Designing a minibinder for a flavodoxin-like protein

The starting design is a helical minibinder of 92 residues that sits mainly against the loops of its target, a flavodoxin-like protein from Eubacteriales (possibly one domain of it). Every structure and outcome here is a computed prediction, and nothing has been measured in an assay.

Target: MDLITEMDGPFTATLEAAPSILVAYFPCTGNTEAVAGRLSDILAADLYEIVPEDPYTSADLDYSDPSSRASQEQNDAAARPAISDEVTGMEGYNVVFLGYPIWWGQAPRIISTFLDHYDFEGKTIVPFCTSGSNGIGASATDLHGLVPSTSWISGRRFSGTVTASELAEWVSELSLPEGAVSAKAA

Starting binder: EEEEEEEEAEDRAFEELVEEVFEEFEERDFEAAEIKLEALYNMVMEGYGDGAALNRLWGFIDMIDEEEFEELPEELQEELRKIAEALEERRQ

Backbone model:
């Protein structure tokens, strides 16, 4: 569904194609949201917040309590916390930037829920994290088995204070599929 | 038998250091916390610490509020990153 042929002159192709890039993120704090928003602007991407159906409480996030929800989820590779909404039009995205905090050296299990829910065949995933302590490391490579027909680009850790200029430089260094890059807004 | 008792004593010492670091962070005694985190790093590298204590340390390091983490002394930030790397190696 592409309306690029209608708006000016001979049904003007300038109607920009829908973005082929999605920035999907699970925030623990506002830092992940801020970085995701800046990336979305740079990439002319659609932005999607991964919202748990059951929001995490402070007690759920108590890392020192082995019975807390986060502790139990991260110790159970099969855990799949539910997501409240779905991405509309996932099939149209060729590149997904996937943002999350690091929990026990891993992505939060809700990221596994997200990856299980859609068909990523032929898509490229670019992970990023906002963590003070860890780089992206094994958190992304541990997810590869969930989406076996997907291409992964090495991701990166960012501070919440990362500038748009620094993000743009990083994006310029990525080897993204050409169609995805050309979808930037006019 | 004697080796088992020493290992259990070392695991208890590890757990006690983890608890002390938690208290020192709450009290913002970062100089004391840094010293104990360096000791914990060495212990992790030598194979000490049972799984529960290691997981509590790992969760602490990863789930420090990102804004608070950025305000920590730089040396402490580096020590926390070192320990996170050591924990990842040990999981493997």
């Amino acid at each position: 569904m592409d309306l690029i042929t209608e708006m000016d002159g001979p049904f003007t192709a300038t109607l920009e194609a829908a973005p082929s890039i999605l920035v999907a993120y699970f925030p623990c704090t506002g830092n992940t949201e801020a970085v995701a928003g800046r990336l979305s602007d740079i990439l002319a991407a659609d932005l999607y917040e991964i919202v748990p159906e059951d929001p995490y409480t402070s007690a759920d996030l108590d890392y020192s309590d082995p019975s807390s929800r986060a502790s139990q989820e991260q110790n159970d590779a099969a855990a799949r916390p539910a997501i409240s909404d779905e991405v509309t039009g996932m099939e149209g995205y060729n590149v997904v930037f996937l943002g999350y905090p690091i929990w026990w050296g891993q992505a939060p299990r809700i990221i596994s829920t997200f990856l299980d829910h859609y068909d990523f065949e032929g898509k490229t995933i670019v992970p990023f994290c906002t963590s003070g302590s860890n780089g992206i490391g094994a958190s992304a490579t541990d997810l590869h088995g969930l989406v076996p027909s997907t291409s992964w680009i090495s991701g990166r850790r960012f501070s919440g204070t990362v500038t748009a200029s620094e993000l743009a430089e990083w994006v310029s260094e990525l080897s993204l599929p050409e169609g995805a890059v050309s979808a930037k807004a006019a | 038998e004697e080796e088992e008792e020493e290992e259990e004593a070392e695991d208890r010492a590890f757990e006690e250091l983890v608890e002390e670091v938690f208290e020192e962070f709450e009290e913002r005694d970062f100089e004391a916390a840094e010293i104990k985190l360096e000791a914990l790093y060495n212990m992790v590298m030598e194979g000490y610490g049972d799984g529960a204590a290691l997981n509590r340390l790992w969760g602490f390091i990863d789930m420090i509020d990102e804004e608070e983490f950025e305000e920590l002394p730089e040396e402490l930030q580096e020590e926390l990153r070192k320990i996170a790397e050591a924990l990842e190696e040990r999981r493997q």

The binder's third helix lies along the target's Tyr63 and the loop from Ile102 to Gly105. Its fourth reaches target Thr29, Asn31 and Ser159, and its fifth passes target Ser133. Each mutant is made from the best design so far, the incumbent, and compared with it. Mutated residues always belong to the binder.

1. Q: What do F60L, D62F and R91G do? Phe60 rests on target Tyr63. Asp62 hydrogen-bonds to target Ser133, Asn134 and the backbone of Trp104 and Gly105, while Arg91 also bonds to that Trp104 backbone. A: Computed binding goes down. Leu60 still meets the tyrosine, but Gly91 loses contact and Phe62 packs on the target loop without hydrogen bonds. Covering polar backbone with a nonpolar ring is a likely cost.

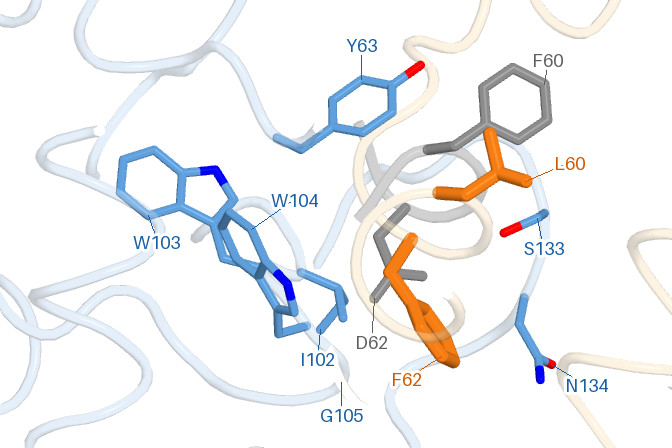
D62F and F60L, with old side chains gray, new ones orange and target residues, including Tyr63, Trp104 and Gly105, blue. Dashes in these pictures mark polar contacts in a single prediction; only those that persist from model to model count as bonds in the text.

2. Q: How about D62P, E66K and R91M? Asp62 and Arg91 bond to the target's Trp104 loop, and Glu66, in the fourth helix, to target Thr29, Asn31 and Thr130. A: The mutant ranks far lower, with no reliable placement on the target. Proline can disrupt a helix, and lysine cannot accept hydrogen bonds as glutamate does, so either may be responsible.

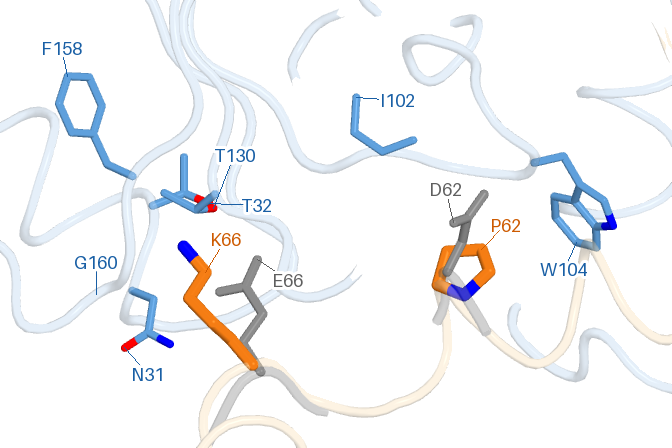
D62P and E66K overlaid on the earlier pose, near target Asn31, Trp104 and Thr130.

3. Q: What happens with M63E and R91M? Met63 nestles among target Leu61, Tyr63, Trp103 and Trp104, and Arg91 bonds to the last one's backbone. A: Computed binding falls sharply, and the complex becomes uncertain. Burying a charge in this hydrophobic pocket is probably costly, though R91M may contribute.

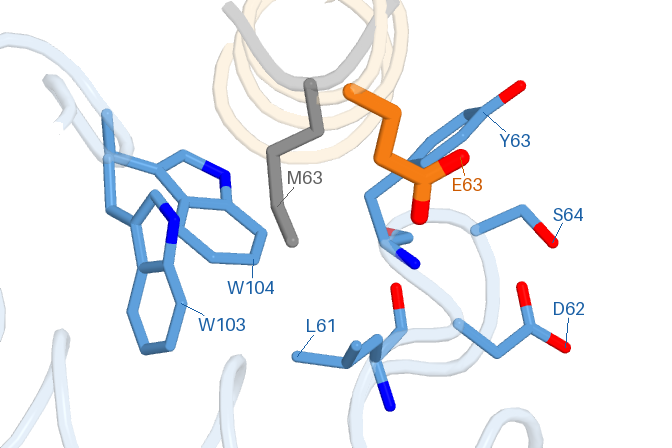
M63E overlaid on the earlier pose, among target Leu61, Tyr63, Trp103 and Trp104.

4. Q: What follows from F22A and A84T? Phe22, in the first helix, leans on target Tyr63, while Ala84, in the fifth, grazes target Ser133 and Asn134. A: The pair is predicted to be very damaging, leaving no dependable pose. Alanine gives up aromatic packing, and branched threonine may fit its helix poorly.

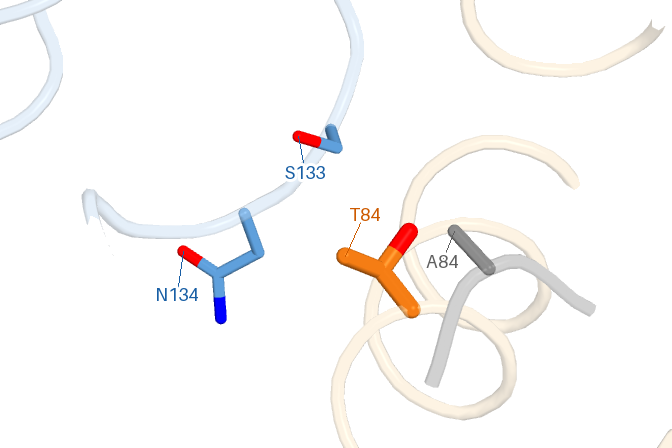
A84T beside target Ser133 and Asn134.

5. Q: Where do I61V, E66K and E70Q lead? Ile61 brushes target Ser133, Glu66 bonds to target Thr29, Asn31 and Thr130, and Glu70 to target Ser159. A: The mutant is predicted to bind far worse, and the model cannot settle on a complex. Lys66 again appears in a steep drop, suggesting a poor match to this polar site, although it never comes alone.

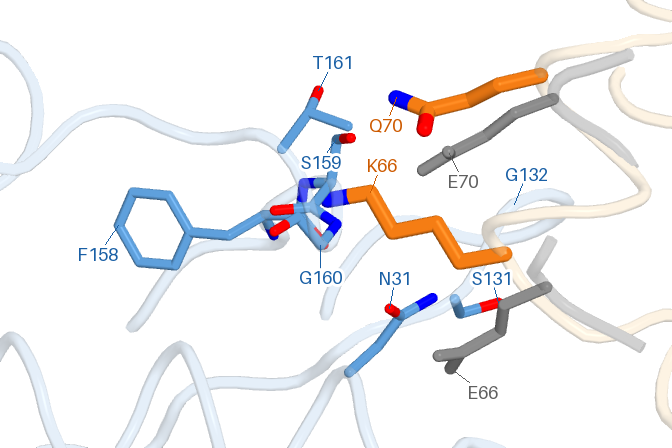
E66K and E70Q overlaid on the earlier pose, near target Asn31 and Ser159.

6. Q: And G59V, I61H and E66S? Gly59 lightly touches target Tyr63 and Trp104, Ile61 skims target Ser133, and Glu66 bonds around target Thr29. A: This mutant ranks much lower and has no trustworthy pose. Valine may crowd the target's rings where glycine leaves room, and serine lacks glutamate's reach.

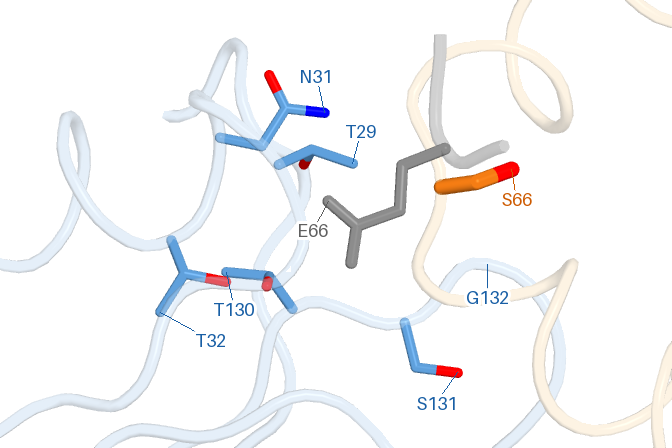
E66S overlaid on the earlier pose, near target Thr29, Asn31 and Thr130.

7. Q: What comes of W58L, E66T and E70T? Trp58 covers target Trp104 and Gly105, while Glu66 and Glu70 bond around target Thr29 and Ser159, respectively. A: The combination is predicted to be tolerated, ranking about level, so the incumbent stays. The pose shifts: Leu58 keeps only target Trp104, Thr70 loses steady contact, and Thr66 bonds to target Trp103 and, through its own backbone, Thr29. These new bonds may offset the losses, so glutamate is not the only option at 66.

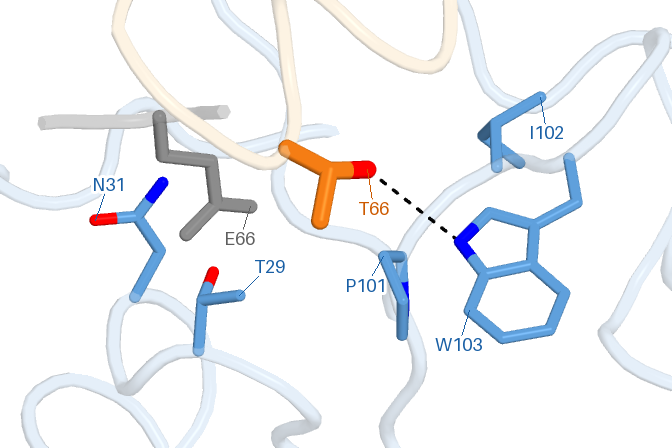
E66T with the old binder overlaid on the new pose, near target Thr29 and Trp103.

8. Q: How do W58D, M63Q and E88S fare? Trp58 and Met63 both pack against target Trp104, and Glu88 just reaches target Gly105 and Ala138. A: Predicted binding is much weaker, with no convincing pose. Putting polar groups in place of both hydrophobic side chains probably undermines the packing around the target's tryptophans.

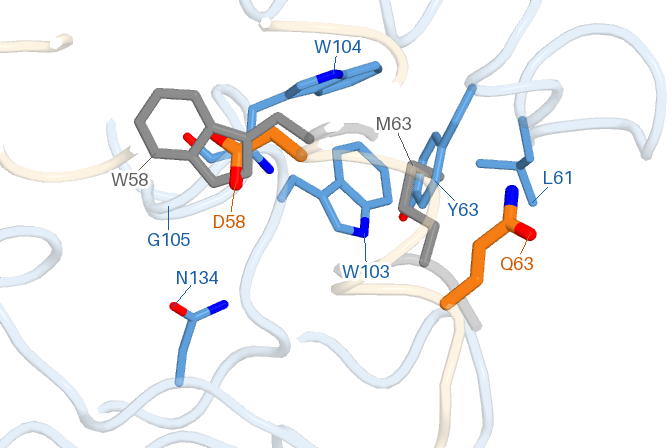
M63Q and W58D near target Tyr63, Trp103 and Trp104.

9. Q: What about F60Y, M63L and R81T? Phe60 touches target Tyr63, and Met63 occupies the hydrophobic pocket. Arg81 bonds to the backbone of target Gly132, close to the like charge of target Arg157. A: Computed binding goes down steeply, and the placement is unresolved. The first two changes are chemically mild, so shape may matter here, but losing Arg81 could equally explain it.

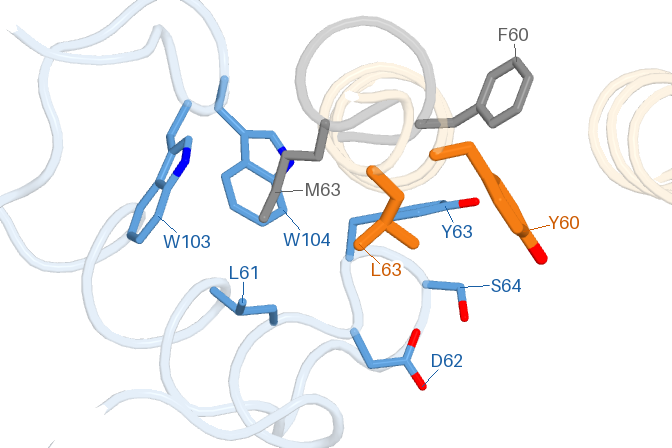
M63L and F60Y overlaid on the earlier pose, near target Tyr63, Trp103 and Trp104.

10. Q: What is the effect of F69N and E88I? Phe69, in the fourth helix, lies over target Gly132 and Ser133, while Glu88 hardly meets the target. A: The mutant ranks far lower, with no secure pose. A flat ring can lie closely against a glycine-containing loop, and asparagine probably covers it less well, though Ile88 may share the blame.

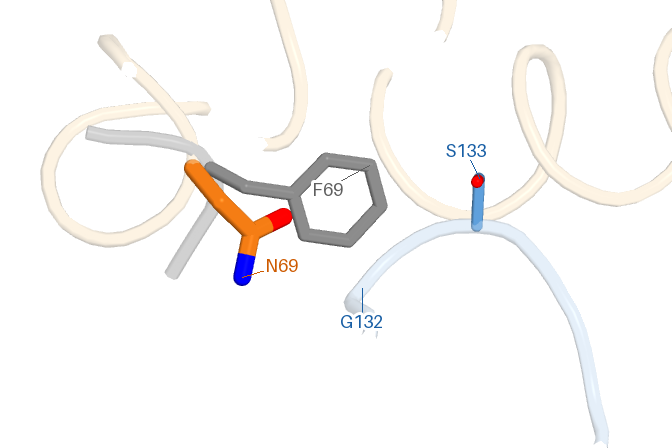
F69N overlaid on the earlier pose, beside target Gly132 and Ser133.

11. Q: What do A52E and M63F bring? Ala52, in the third helix, has no steady target contact, and Met63 sits among target Leu61, Tyr63, Trp103 and Trp104. A: The mutant is predicted to bind more tightly and becomes the incumbent, carrying both mutations forward. Phe63 keeps the same partners, while Glu52 only grazes target Pro66. A rigid ring filling an aromatic pocket is the likelier explanation, although neither mutation is tried alone.

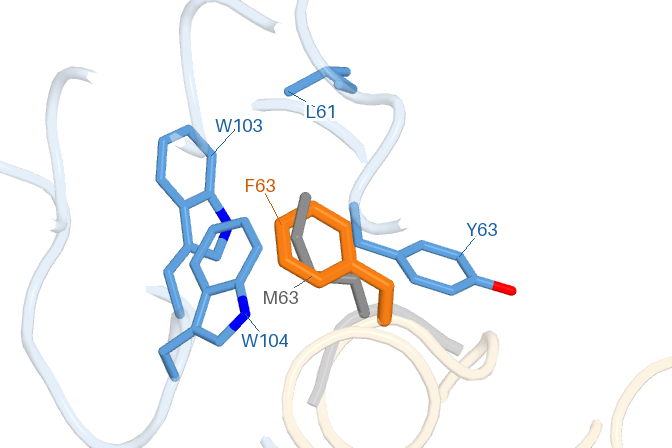
M63F among target Leu61, Tyr63, Trp103 and Trp104.

12. Q: How do D11G, N55R and E79L compare? Asp11 and Glu79 make no lasting target contact, and Asn55, in the third helix, bonds through its backbone to target Trp104. A: Computed binding goes up, and all three pass into the new incumbent. Arg55 keeps that bond, packs on the tryptophan and hydrogen-bonds to target Asn75. Its long reach plausibly helps, though Gly11 and Leu79, still off the interface, could act indirectly. Other bonds rearrange, with Arg91 releasing target Trp104 and Asp62 releasing target Asn134.

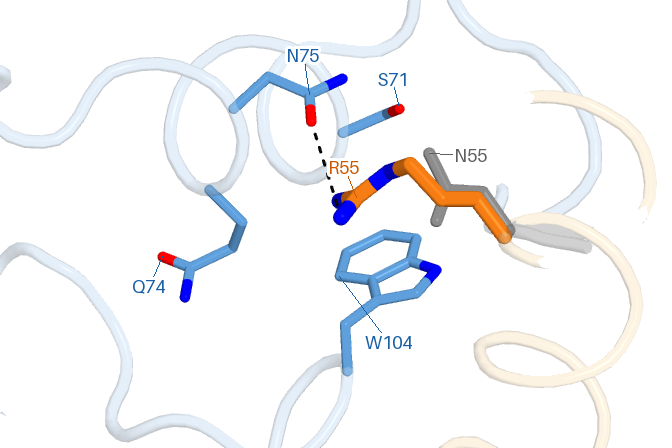
N55R near target Gln74, Asn75 and Trp104.

13. Q: What changes with F60H and A84S? Phe60 packs on target Tyr63, and Ala84 skims target Ser133 and Asn134. A: The mutant is predicted to bind worse, even though Ser84 gains a hydrogen bond to target Asn134. His60 still touches target Tyr63, but binder Phe22 loses that contact and binder Phe63 loses target Leu61. The smaller, more polar ring may loosen the hydrophobic cluster.

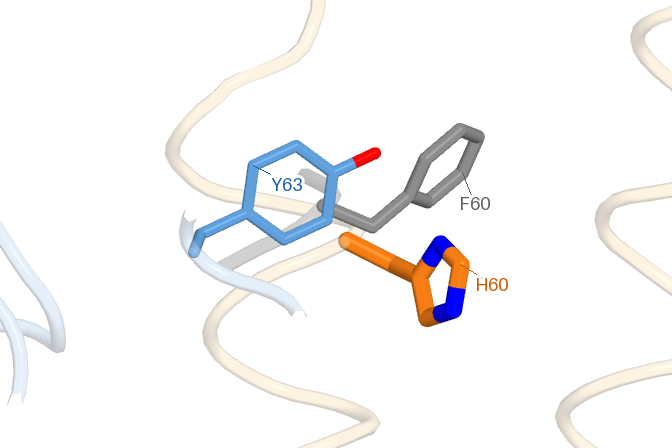
F60H beside target Tyr63.

14. Q: What if W58L accompanies F60H? Trp58 spans target Trp104 and Gly105, and Phe60 meets target Tyr63. A: The pair is predicted to be damaging. Leu58 keeps only the tryptophan, and although His60 holds its contact, binder Phe22 and Phe63 lose the same partners as in the previous mutant. That repetition points toward histidine, especially since W58L was tolerated in other company.

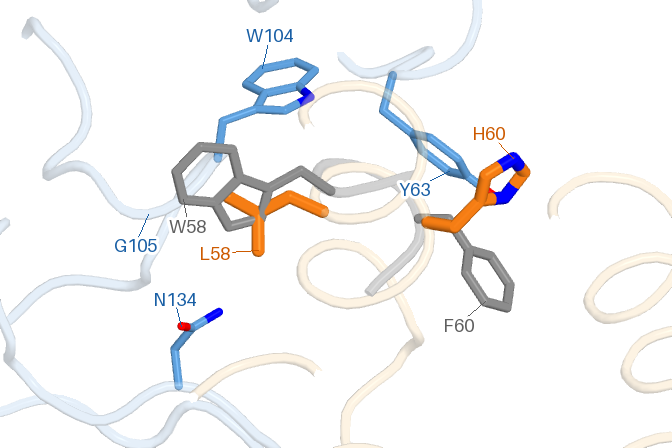
W58L and F60H near target Tyr63, Trp104 and Gly105.

15. Q: How does F60Q do with A84I? Phe60 rests against target Tyr63, and Ala84 sits at the edge of target Ser133 and Asn134. A: The mutant ranks far lower, and its position on the target is uncertain. Glutamine removes the ring altogether, while bulky isoleucine may crowd the nearby target loop.

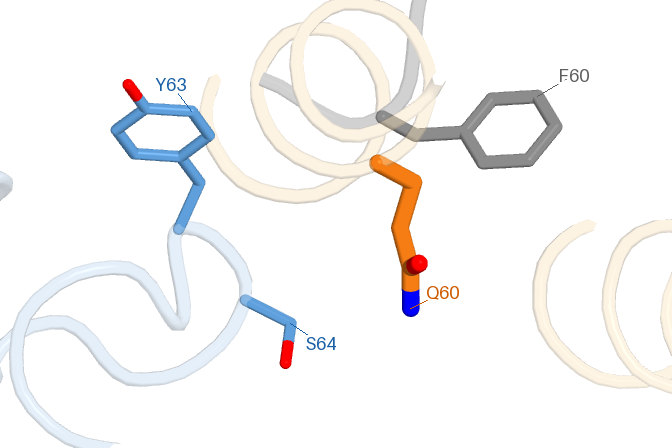
F60Q near target Tyr63 and Ser64.

16. Q: What results from D62S, F63I and E85D? Asp62 bonds to the backbone of target Trp104 and Gly105, Phe63 fills the aromatic pocket, and Glu85 brushes target Asn134. A: Predicted binding is far weaker. Ser62 keeps the bond to target Trp104 but not Gly105, Ile63 no longer reaches target Leu61, and Asp85 loses contact. The shorter side chains probably weaken neighbouring polar and hydrophobic anchors together.

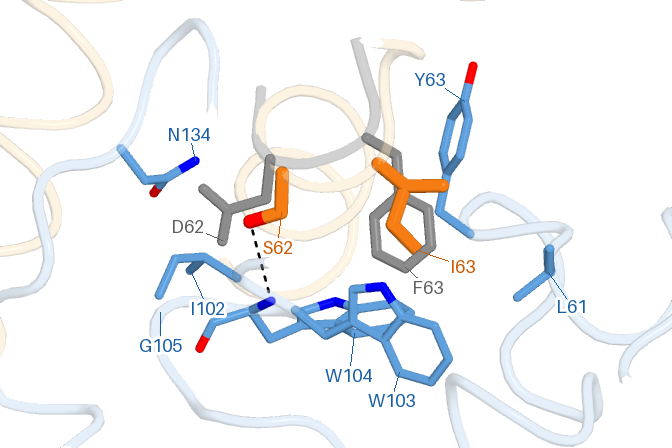
D62S and F63I near target Leu61, Tyr63, Trp104 and Gly105.

The best design overall is mutant 12, which carries D11G, A52E, N55R, M63F and E79L. It ranks far higher than the start and has a confidently predicted interface.

Final binder: EEEEEEEEAEGRAFEELVEEVFEEFEERDFEAAEIKLEALYNMVMEGYGDGEALRRLWGFIDFIDEEEFEELPEELQELLRKIAEALEERRQ

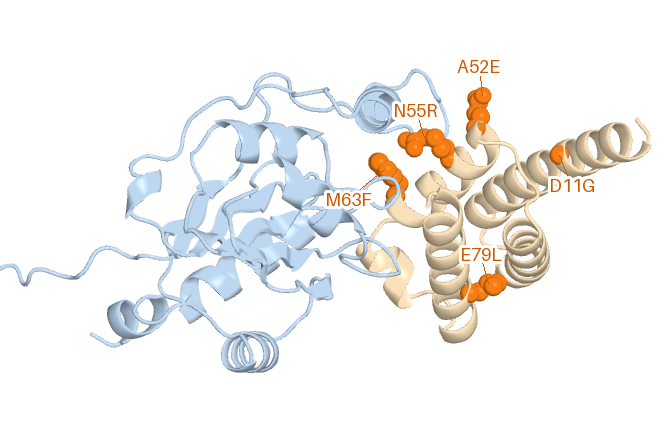
The whole final complex, with the target pale blue, the binder pale orange and side chains that differ from the start as orange spheres.

What does this target want? The predictions favor aromatic packing surrounded by hydrogen bonds, though every mutant combines changes, so single assignments remain inferences. At the centre, they favor binder Phe63 in the pocket of target Leu61, Tyr63, Trp103 and Trp104, with Phe22 and Phe60 against that tyrosine and a hydrophobic residue at 58. Around this, they favor Asp62 for the backbone of target Trp104 and Gly105, a long Arg55 reaching target Asn75, and Glu66 near target Thr29, Asn31 and Thr130, where threonine can serve in a shifted pose. Binder Glu70 and the final salt bridge from Arg91 to target Asp142 add support at the rim.

The predictions argue against polar or branched aliphatic residues at binder position 63, lysine at 66, and replacing Phe60 or Asp62. More tentatively, they favor keeping Phe69 and leaving Gly59 and Ala84 small.